# Reading a nanobody's interface with lambda NinG

The starting design is a 118-residue nanobody that meets the NinG protein of bacteriophage lambda with all three CDR loops and a patch of framework.

Target sequence: MTQRAVNDICRETELAEGLGCISCGTKTAFAWHAGHYRTTAAAGHLRFTRFNIHLQCDVCNVYKSGNIEAYRTALVERYGEAAVLALENNNTPHRWTVEELKEIRLAALADLRALKKLEAA

Starting nanobody: QVQLVESGGGLVQAGGSLRLSCAASGFTSRKAEMAWFRRAPGKEREFVAAINLIGGITFYTDSVKGRFTISRDHAKNTVSLQMNSLRPEDTAVYYCATLLLLRSLWYWGQGTRVTVSA

A model of the two together, with the target as the first chain:
Amino acid sequence: MTQRAVNDICRETELAEGLGCISCGTKTAFAWHAGHYRTTAAAGHLRFTRFNIHLQCDVCNVYKSGNIEAYRTALVERYGEAAVLALENNNTPHRWTVEELKEIRLAALADLRALKKLEAA
Amino acid sequence: QVQLVESGGGLVQAGGSLRLSCAASGFTSRKAEMAWFRRAPGKEREFVAAINLIGGITFYTDSVKGRFTISRDHAKNTVSLQMNSLRPEDTAVYYCATLLLLRSLWYWGQGTRVTVSA
């Protein structure tokens, strides 16, 4: 599944970098998720945009419904406010084709293989 | 490793156009987003535009919407920024950027200078 592959590379990359939850900063959690800043339900066109997807602990992602205020603060610190505003203000619909989904999945899986090579080294 | 080389900068009169290009190499995998940032004299680097790898989803800072167009040539692994209706406040060094796999931060090229005269 394409979304799973993209979520996996986003989550595993930040875990490998030793980053904590984007929202609360914890480095220990019962479960680690790939949290979407703009949700798939609200912004389906951004569901594969990697700077929309970051490591979140289960508390922030599930029990705090994404903890969006803290998430935004961290995104501004990481990328700058102009980039975050551009992400927030992109409301142009996009219909994903089967060929686009395949290309996204293959790219995410290639990235996962590259990450695993770096970790083994 | 990753190498980003910007080109296409120069001197242009207000109202004119320039097309910047960024050649990327050293990638072992495909990148999801590529972007342009700029630094004006005496200011901090600011986001200009970004494009995701597939689907052509584009992002722009408000001050360039309608004037600048970011595009990607997948076959050549290049990203371009078409800058129209240029203004003196667009004067800056323009940097091509990509989100590195293991940094979760934008990685920058050397930059190309754009000067827009009144």

In CDR1, Glu33 sits against the target's Thr49, Arg50 and Phe51. CDR2 sets Phe59 into a largely hydrophobic patch nearby, while CDR3 reaches the target's Tyr79 and its C-terminal region. Numbering is sequential along each chain and follows no antibody scheme. All structures here are computer models, and the binding effects are predicted from them, not measured.

Each variant is compared with the reference, the best design so far.

## 1. What do Trp101 and Thr102 do in CDR3?

This variant has tryptophan in place of Leu101, which touches the target's Asp111, and threonine in place of Leu102, which touches its Leu115 and Leu118. The pair is predicted to improve binding and becomes the reference.

Trp101 lies against the target's Val6, Ile9, Cys10, Arg50 and Asp111, with a backbone hydrogen bond to Thr13, and Thr102 meets Asp111. The broad indole ring plausibly buries more nonpolar surface, though neither mutation is tested alone.

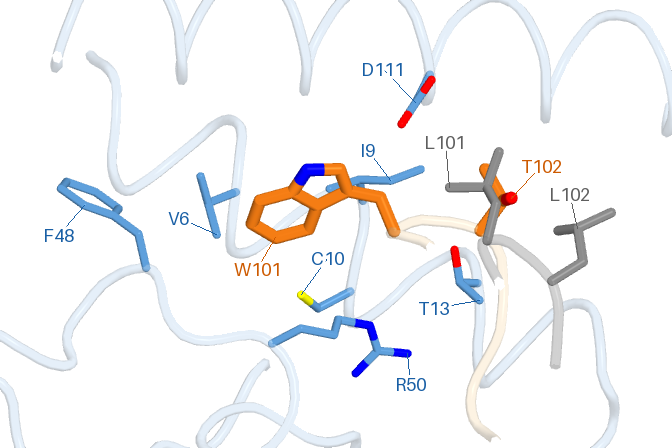
Tryptophan in place of Leu101 and threonine in place of Leu102, with old side chains (gray) overlaid on the new pose (orange) and target residues including Ile9, Arg50 and Asp111 in blue. Only one of the repeated predictions is pictured each time, with dashes for its possible hydrogen bonds; the description keeps to bonds found in a majority of the models.

## 2. Does the side chain at position 58 matter?

Next comes asparagine in place of Thr58, whose backbone hydrogen-bonds to the target's Asn90. Predicted binding is essentially unchanged, and Thr58 stays. The bond persists, probably because it relies on the main chain.

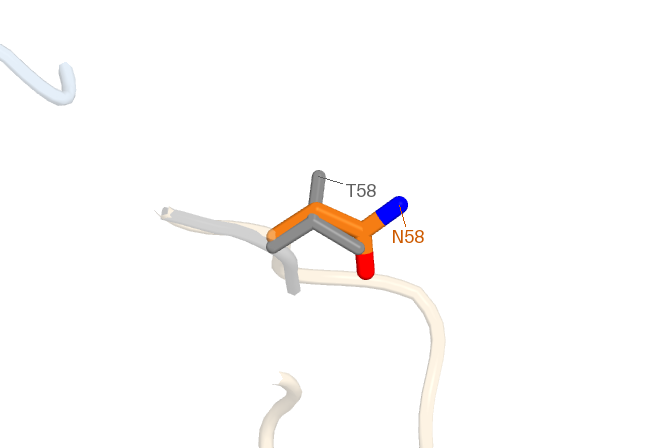
Asparagine in place of the nanobody's Thr58.

## 3. How does methionine fare at position 59?

The mutation is methionine in place of Phe59, whose ring nestles among the target's Leu46, Thr49, Phe51, Ala86, Leu87 and Asn90. It is predicted to impair binding and is dropped. Met59 reaches only Ala86, Leu87 and Asn90, suggesting that a slim, flexible chain covers this patch less well than a flat ring.

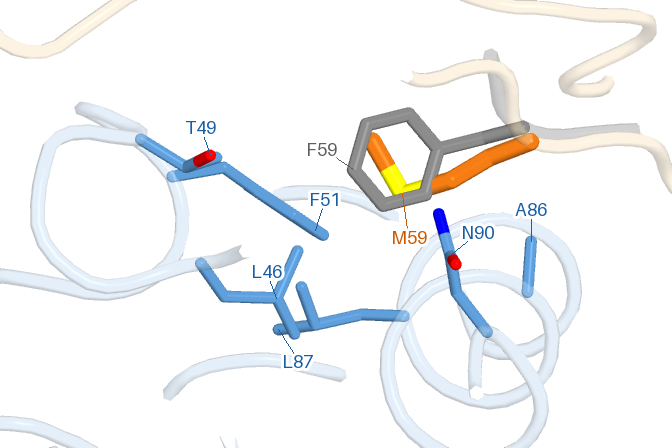
Methionine in place of Phe59, with the target's Leu46, Thr49, Phe51, Ala86, Leu87 and Asn90.

## 4. What about a smaller ring at position 106?

With phenylalanine in place of Trp106, which rests on the target's Tyr79, binding is predicted to improve. Phe106 joins the reference.

The new ring still meets Tyr79. In CDR1, Arg30 gains contact with the target's Ala107 as Lys31 loses it, and adds a backbone hydrogen bond to Asp111; Ala32 meets the target's Arg50. The smaller ring may let the nanobody settle differently.

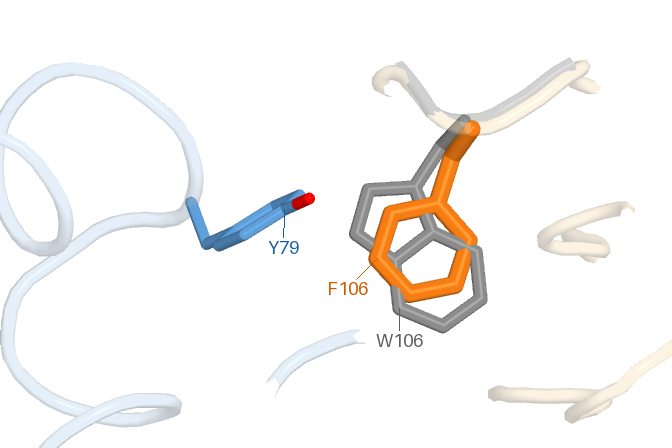
Phenylalanine in place of Trp106, beside the target's Tyr79.

## 5. What happens with Gln33 and His102?

Here glutamine in place of Glu33 accompanies histidine in place of Thr102. Glu33 touches the target's Thr49, Arg50 and Phe51 and hydrogen-bonds to the Arg50 backbone, while Thr102 touches its Ile9 and Asp111. The pair is predicted to impair binding severely, so neither is kept.

The nanobody shifts, and both new residues only graze the target. Glutamate may be the better partner for the Arg50 backbone, but histidine's bulk could also contribute.

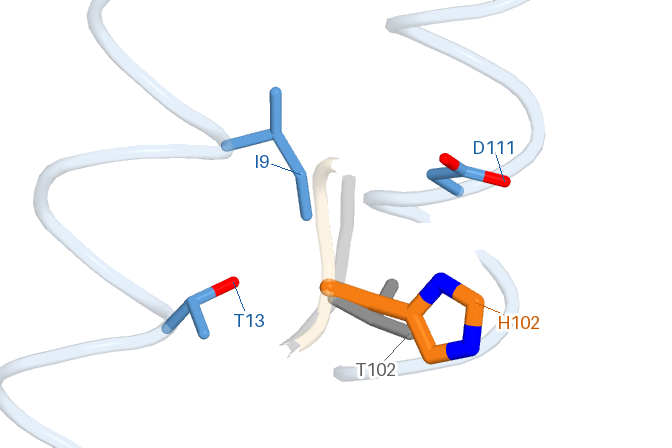
Histidine in place of Thr102, with the target's Ile9, Thr13 and Asp111.

## 6. How do Ser58 and Gln59 sit?

Serine in place of Thr58 and glutamine in place of Phe59 alter the residue bonded to the target's Asn90 and the ring covering its hydrophobic patch. Together they are predicted to impair binding, and the reference stands.

In a shifted pose, Ser58 loses the backbone bond. Gln59 hydrogen-bonds to the target's Asn90 and Ala86 backbone, which apparently does not repay the lost nonpolar packing.

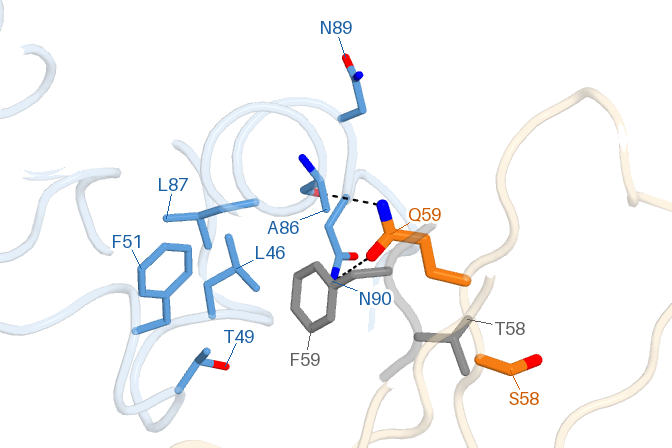
Serine in place of Thr58 and glutamine in place of Phe59, with target residues including Phe51, Ala86 and Asn90.

## 7. What follows from Ser33 and Leu52?

This variant puts serine in place of Glu33, the partner of the target's Arg50, and leucine in place of Asn52, which hydrogen-bonds to the target's Phe48 backbone. It is predicted to impair binding greatly and is set aside.

Ser33 has no lasting contact, and Leu52 only brushes the target. Serine is probably too short to do glutamate's job, although the two effects cannot be separated.

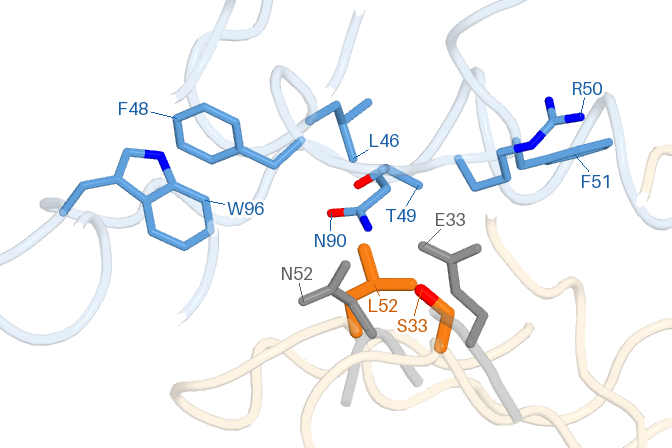
Serine in place of Glu33 and leucine in place of Asn52, with target residues including Phe48, Thr49 and Arg50.

## 8. What difference does one carbon make at position 54?

Valine in place of Ile54 shortens a side chain lying against the target's Glu100, Glu103 and Ile104. This is predicted to impair binding, so isoleucine remains. Val54 misses Glu103, and the nanobody's Arg30 and Ala32 lose contacts too. Isoleucine's extra reach may help seat this side of the interface.

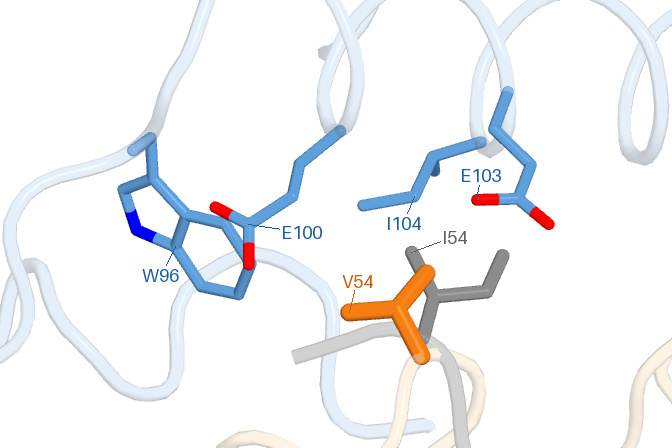
Valine in place of Ile54, with the target's Trp96, Glu100, Glu103 and Ile104.

## 9. How does Met59 behave alongside Phe106?

Methionine in place of Phe59 returns on the current reference, again removing the ring from the hydrophobic patch. This time it is predicted to impair binding sharply, and Phe59 stays. Met59 keeps the target's Phe51, Ala86, Leu87 and Asn90 but misses Leu46 and Thr49. Incomplete coverage is again a likely cause, though the contacts do not explain the larger penalty.

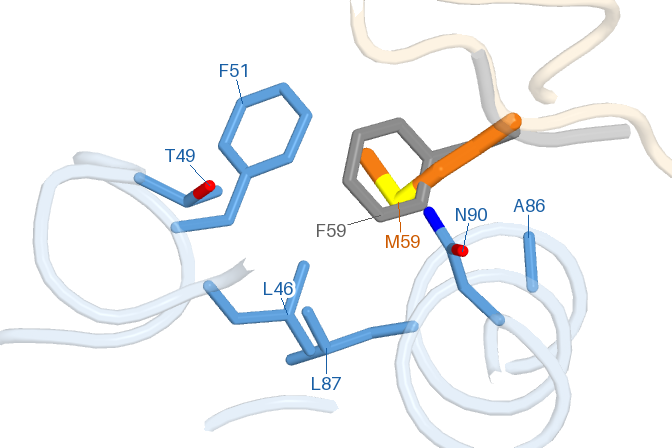
Methionine in place of Phe59, with target residues including Leu46, Thr49 and Phe51.

## 10. What if Gly30 accompanies Met59?

Now glycine in place of Arg30 joins methionine in place of Phe59, the ring on the hydrophobic patch. Arg30 touches the target's Ala107 and bonds through its backbone to Asp111. The combination is predicted to impair binding heavily and is discarded.

Gly30 scarcely reaches Asp111, and Met59 misses the target's Leu46, Thr49 and Phe51. Since Met59 alone carries a large penalty, glycine's share is unclear.

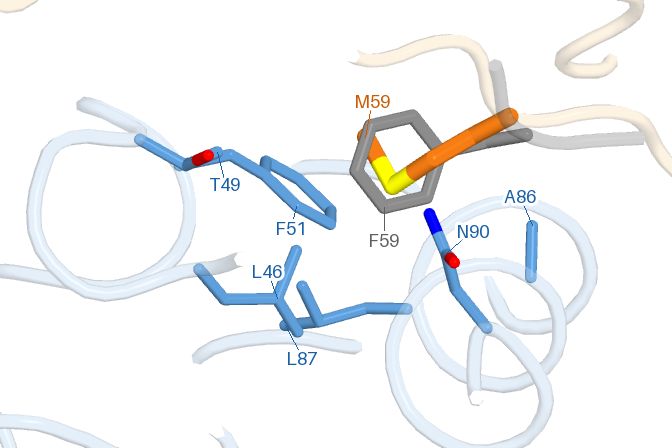
Methionine in place of Phe59, with target residues including Phe51, Ala86 and Leu87.

## 11. What do Asp55 and Gln59 change?

Aspartate in place of Gly55, which skims the target's His94, Trp96 and Glu100, comes with glutamine in place of Phe59 on the hydrophobic patch. Binding is predicted to be strongly impaired, leaving the reference unchanged.

Asp55 meets Trp96, while Gln59 holds only the target's Leu87, hydrogen-bonding to its backbone. The nanobody's Glu33 also loses packing. The missing ring probably matters, and a negative charge near Glu100 may add to the cost.

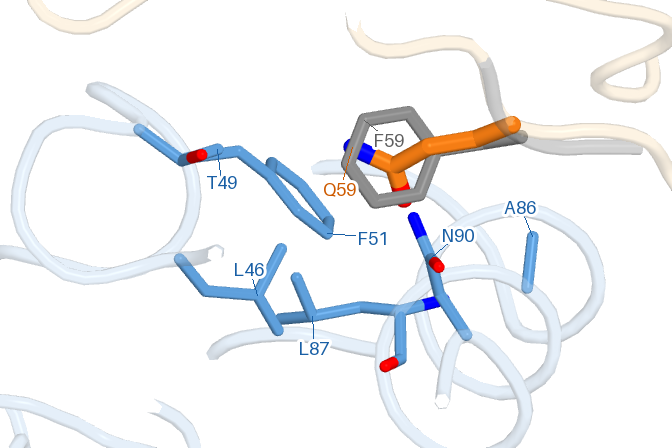
Glutamine in place of Phe59, with target residues including Leu46, Phe51 and Leu87.

## 12. How do Ala55 and Gln101 compare?

Alanine in place of Gly55, a marginal contact, is paired with glutamine in place of Trp101, which covers the target's Val6, Ile9, Cys10 and Arg50. These mutations are predicted to impair binding and are not retained.

Ala55 touches the target's Trp96, and Gln101 only its Glu14. Losing the indole's broad surface is a reasonable explanation, but alanine may share responsibility.

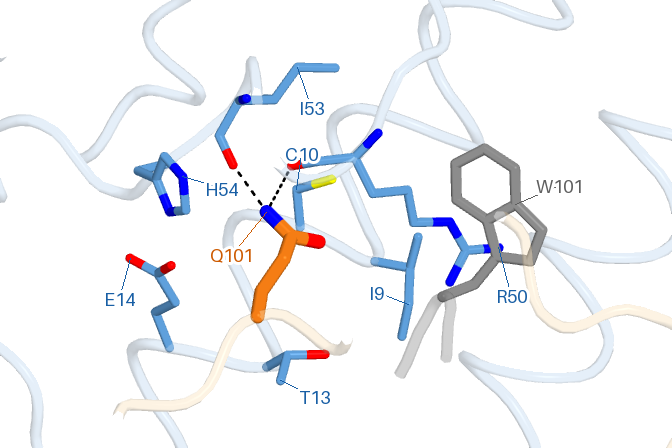
Glutamine in place of Trp101, the old binder overlaid on the new pose, with target residues including Ile9, Glu14 and Arg50.

## 13. What does leucine do at position 104?

Leucine in place of Ser104 replaces a residue that touches the target's Glu14, hydrogen-bonds to Glu17, and makes backbone bonds to Glu17 and Tyr79. The swap is predicted to impair binding, so serine stays. Leu104 contacts the target's Glu14, Glu17 and Leu19 without those bonds, probably a poor trade beside acidic side chains.

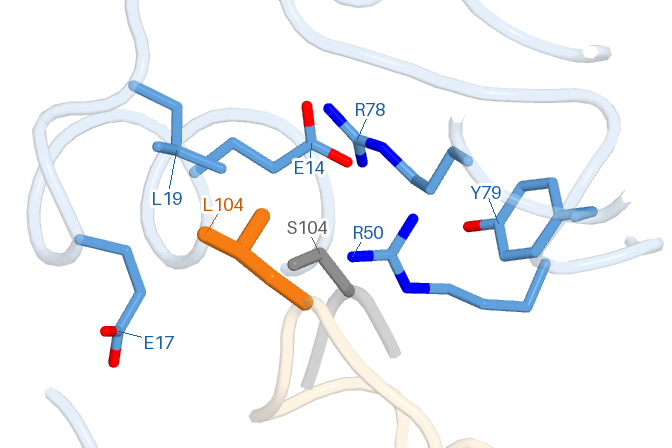
Leucine in place of Ser104, with target residues including Glu14, Glu17, Leu19 and Tyr79.

## 14. What comes of larger residues at 54 and 55?

This variant carries tyrosine in place of Ile54, which touches the target's Glu100, Glu103 and Ile104, and leucine in place of Gly55, near its Trp96. It is predicted to impair binding and goes no further.

Tyr54 hydrogen-bonds to Glu103 but leaves Glu100, and Leu55 meets Trp96. The nanobody's Ile57 loses the target's His45 and His94, hinting that the bulk displaces the loop.

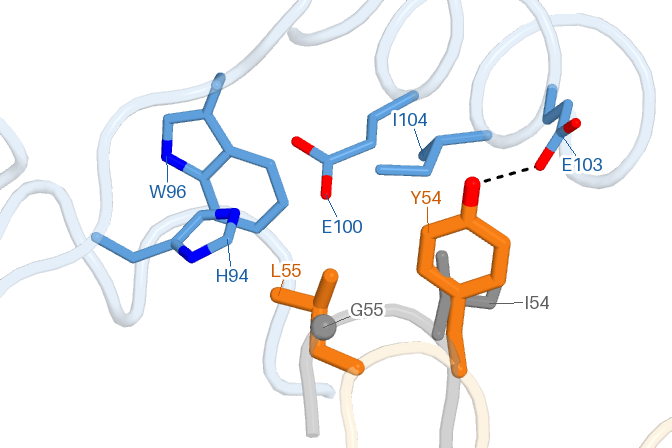
Tyrosine in place of Ile54 and leucine in place of Gly55, with target residues including Trp96, Glu100 and Glu103.

## 15. How does a charge at position 99 play out?

Lysine in place of Leu99, which leans on the target's Arg50 and Phe51, is predicted to impair binding, and leucine is kept. Lys99 hydrogen-bonds to the target's Tyr79 and Arg50 backbone, but the packing disappears, as does the bond from the nanobody's Arg103 to Arg50. Positive charge beside an arginine may also be costly.

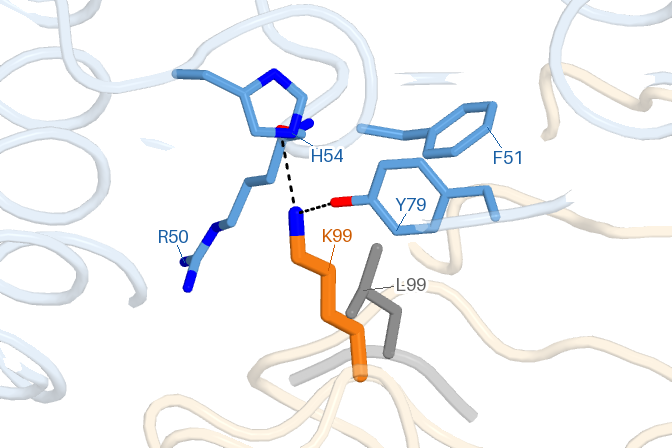
Lysine in place of Leu99, with the target's Arg50, Phe51, His54 and Tyr79.

## 16. What about Ser52 with Trp53?

Serine in place of Asn52, which bonds to the target's Phe48 backbone, comes with tryptophan in place of Leu53, which has no consistent target contact. The pair is predicted to improve binding and is carried forward. Neither new residue touches the target steadily, so the contacts do not explain the gain, and neither can be credited alone.

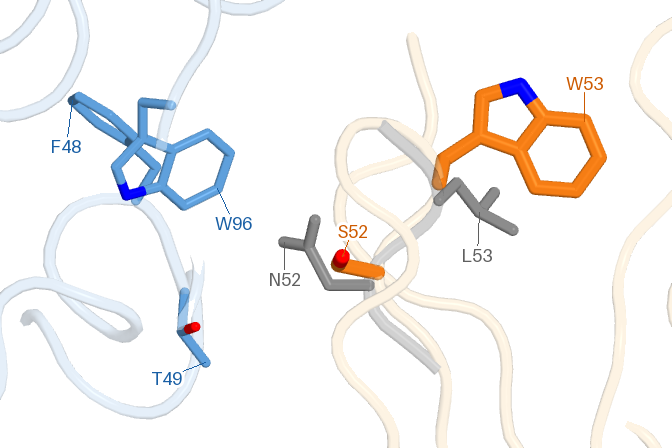
Serine in place of Asn52 and tryptophan in place of Leu53, with the target's Phe48, Thr49 and Trp96.

## What NinG asks of a binder

Variant 16 is the best overall. It differs from the start by Ser52, Trp53, Trp101, Thr102 and Phe106, which together are predicted to improve binding greatly, and its interface is modelled with confidence.

Final nanobody: QVQLVESGGGLVQAGGSLRLSCAASGFTSRKAEMAWFRRAPGKEREFVAAISWIGGITFYTDSVKGRFTISRDHAKNTVSLQMNSLRPEDTAVYYCATLLWTRSLFYWGQGTRVTVSA

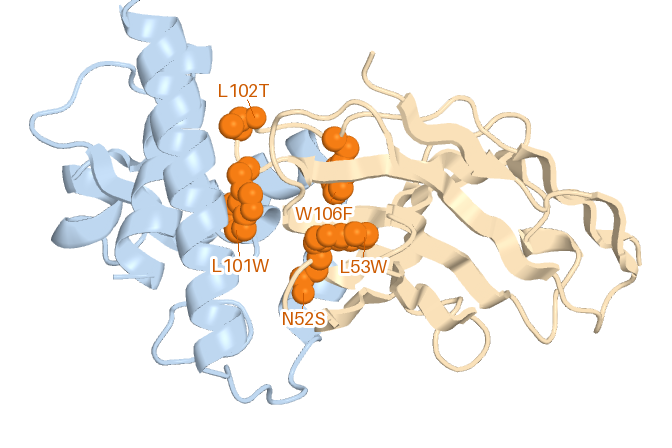
The final complex, with NinG pale blue, the nanobody pale orange and side chains that differ from the start as orange spheres.

The predictions favor a binder that surrounds the target's Thr49, Arg50 and Phe51, with glutamate at position 33 reaching the backbone, leucine at 99 packing alongside, and phenylalanine at 59 spanning the patch toward the target's Ala86 and Leu87.

Around that center, they favor tryptophan at 101 against the target's N-terminal helix, paired with threonine at 102, and a small hydrogen-bonding serine at 104 beside the target's Glu17. Phenylalanine is preferred to tryptophan at 106, and isoleucine to valine at 54. The nanobody's Ser52 and Trp53 are favored as a pair, and position 58 tolerates asparagine.

The models argue against replacing the nanobody's Phe59 or Glu33, and against enlarging Gly55, though the latter two change only alongside other mutations. They also discourage trading nonpolar packing for hydrogen bonds at 59 and 99, or making the reverse trade at 104.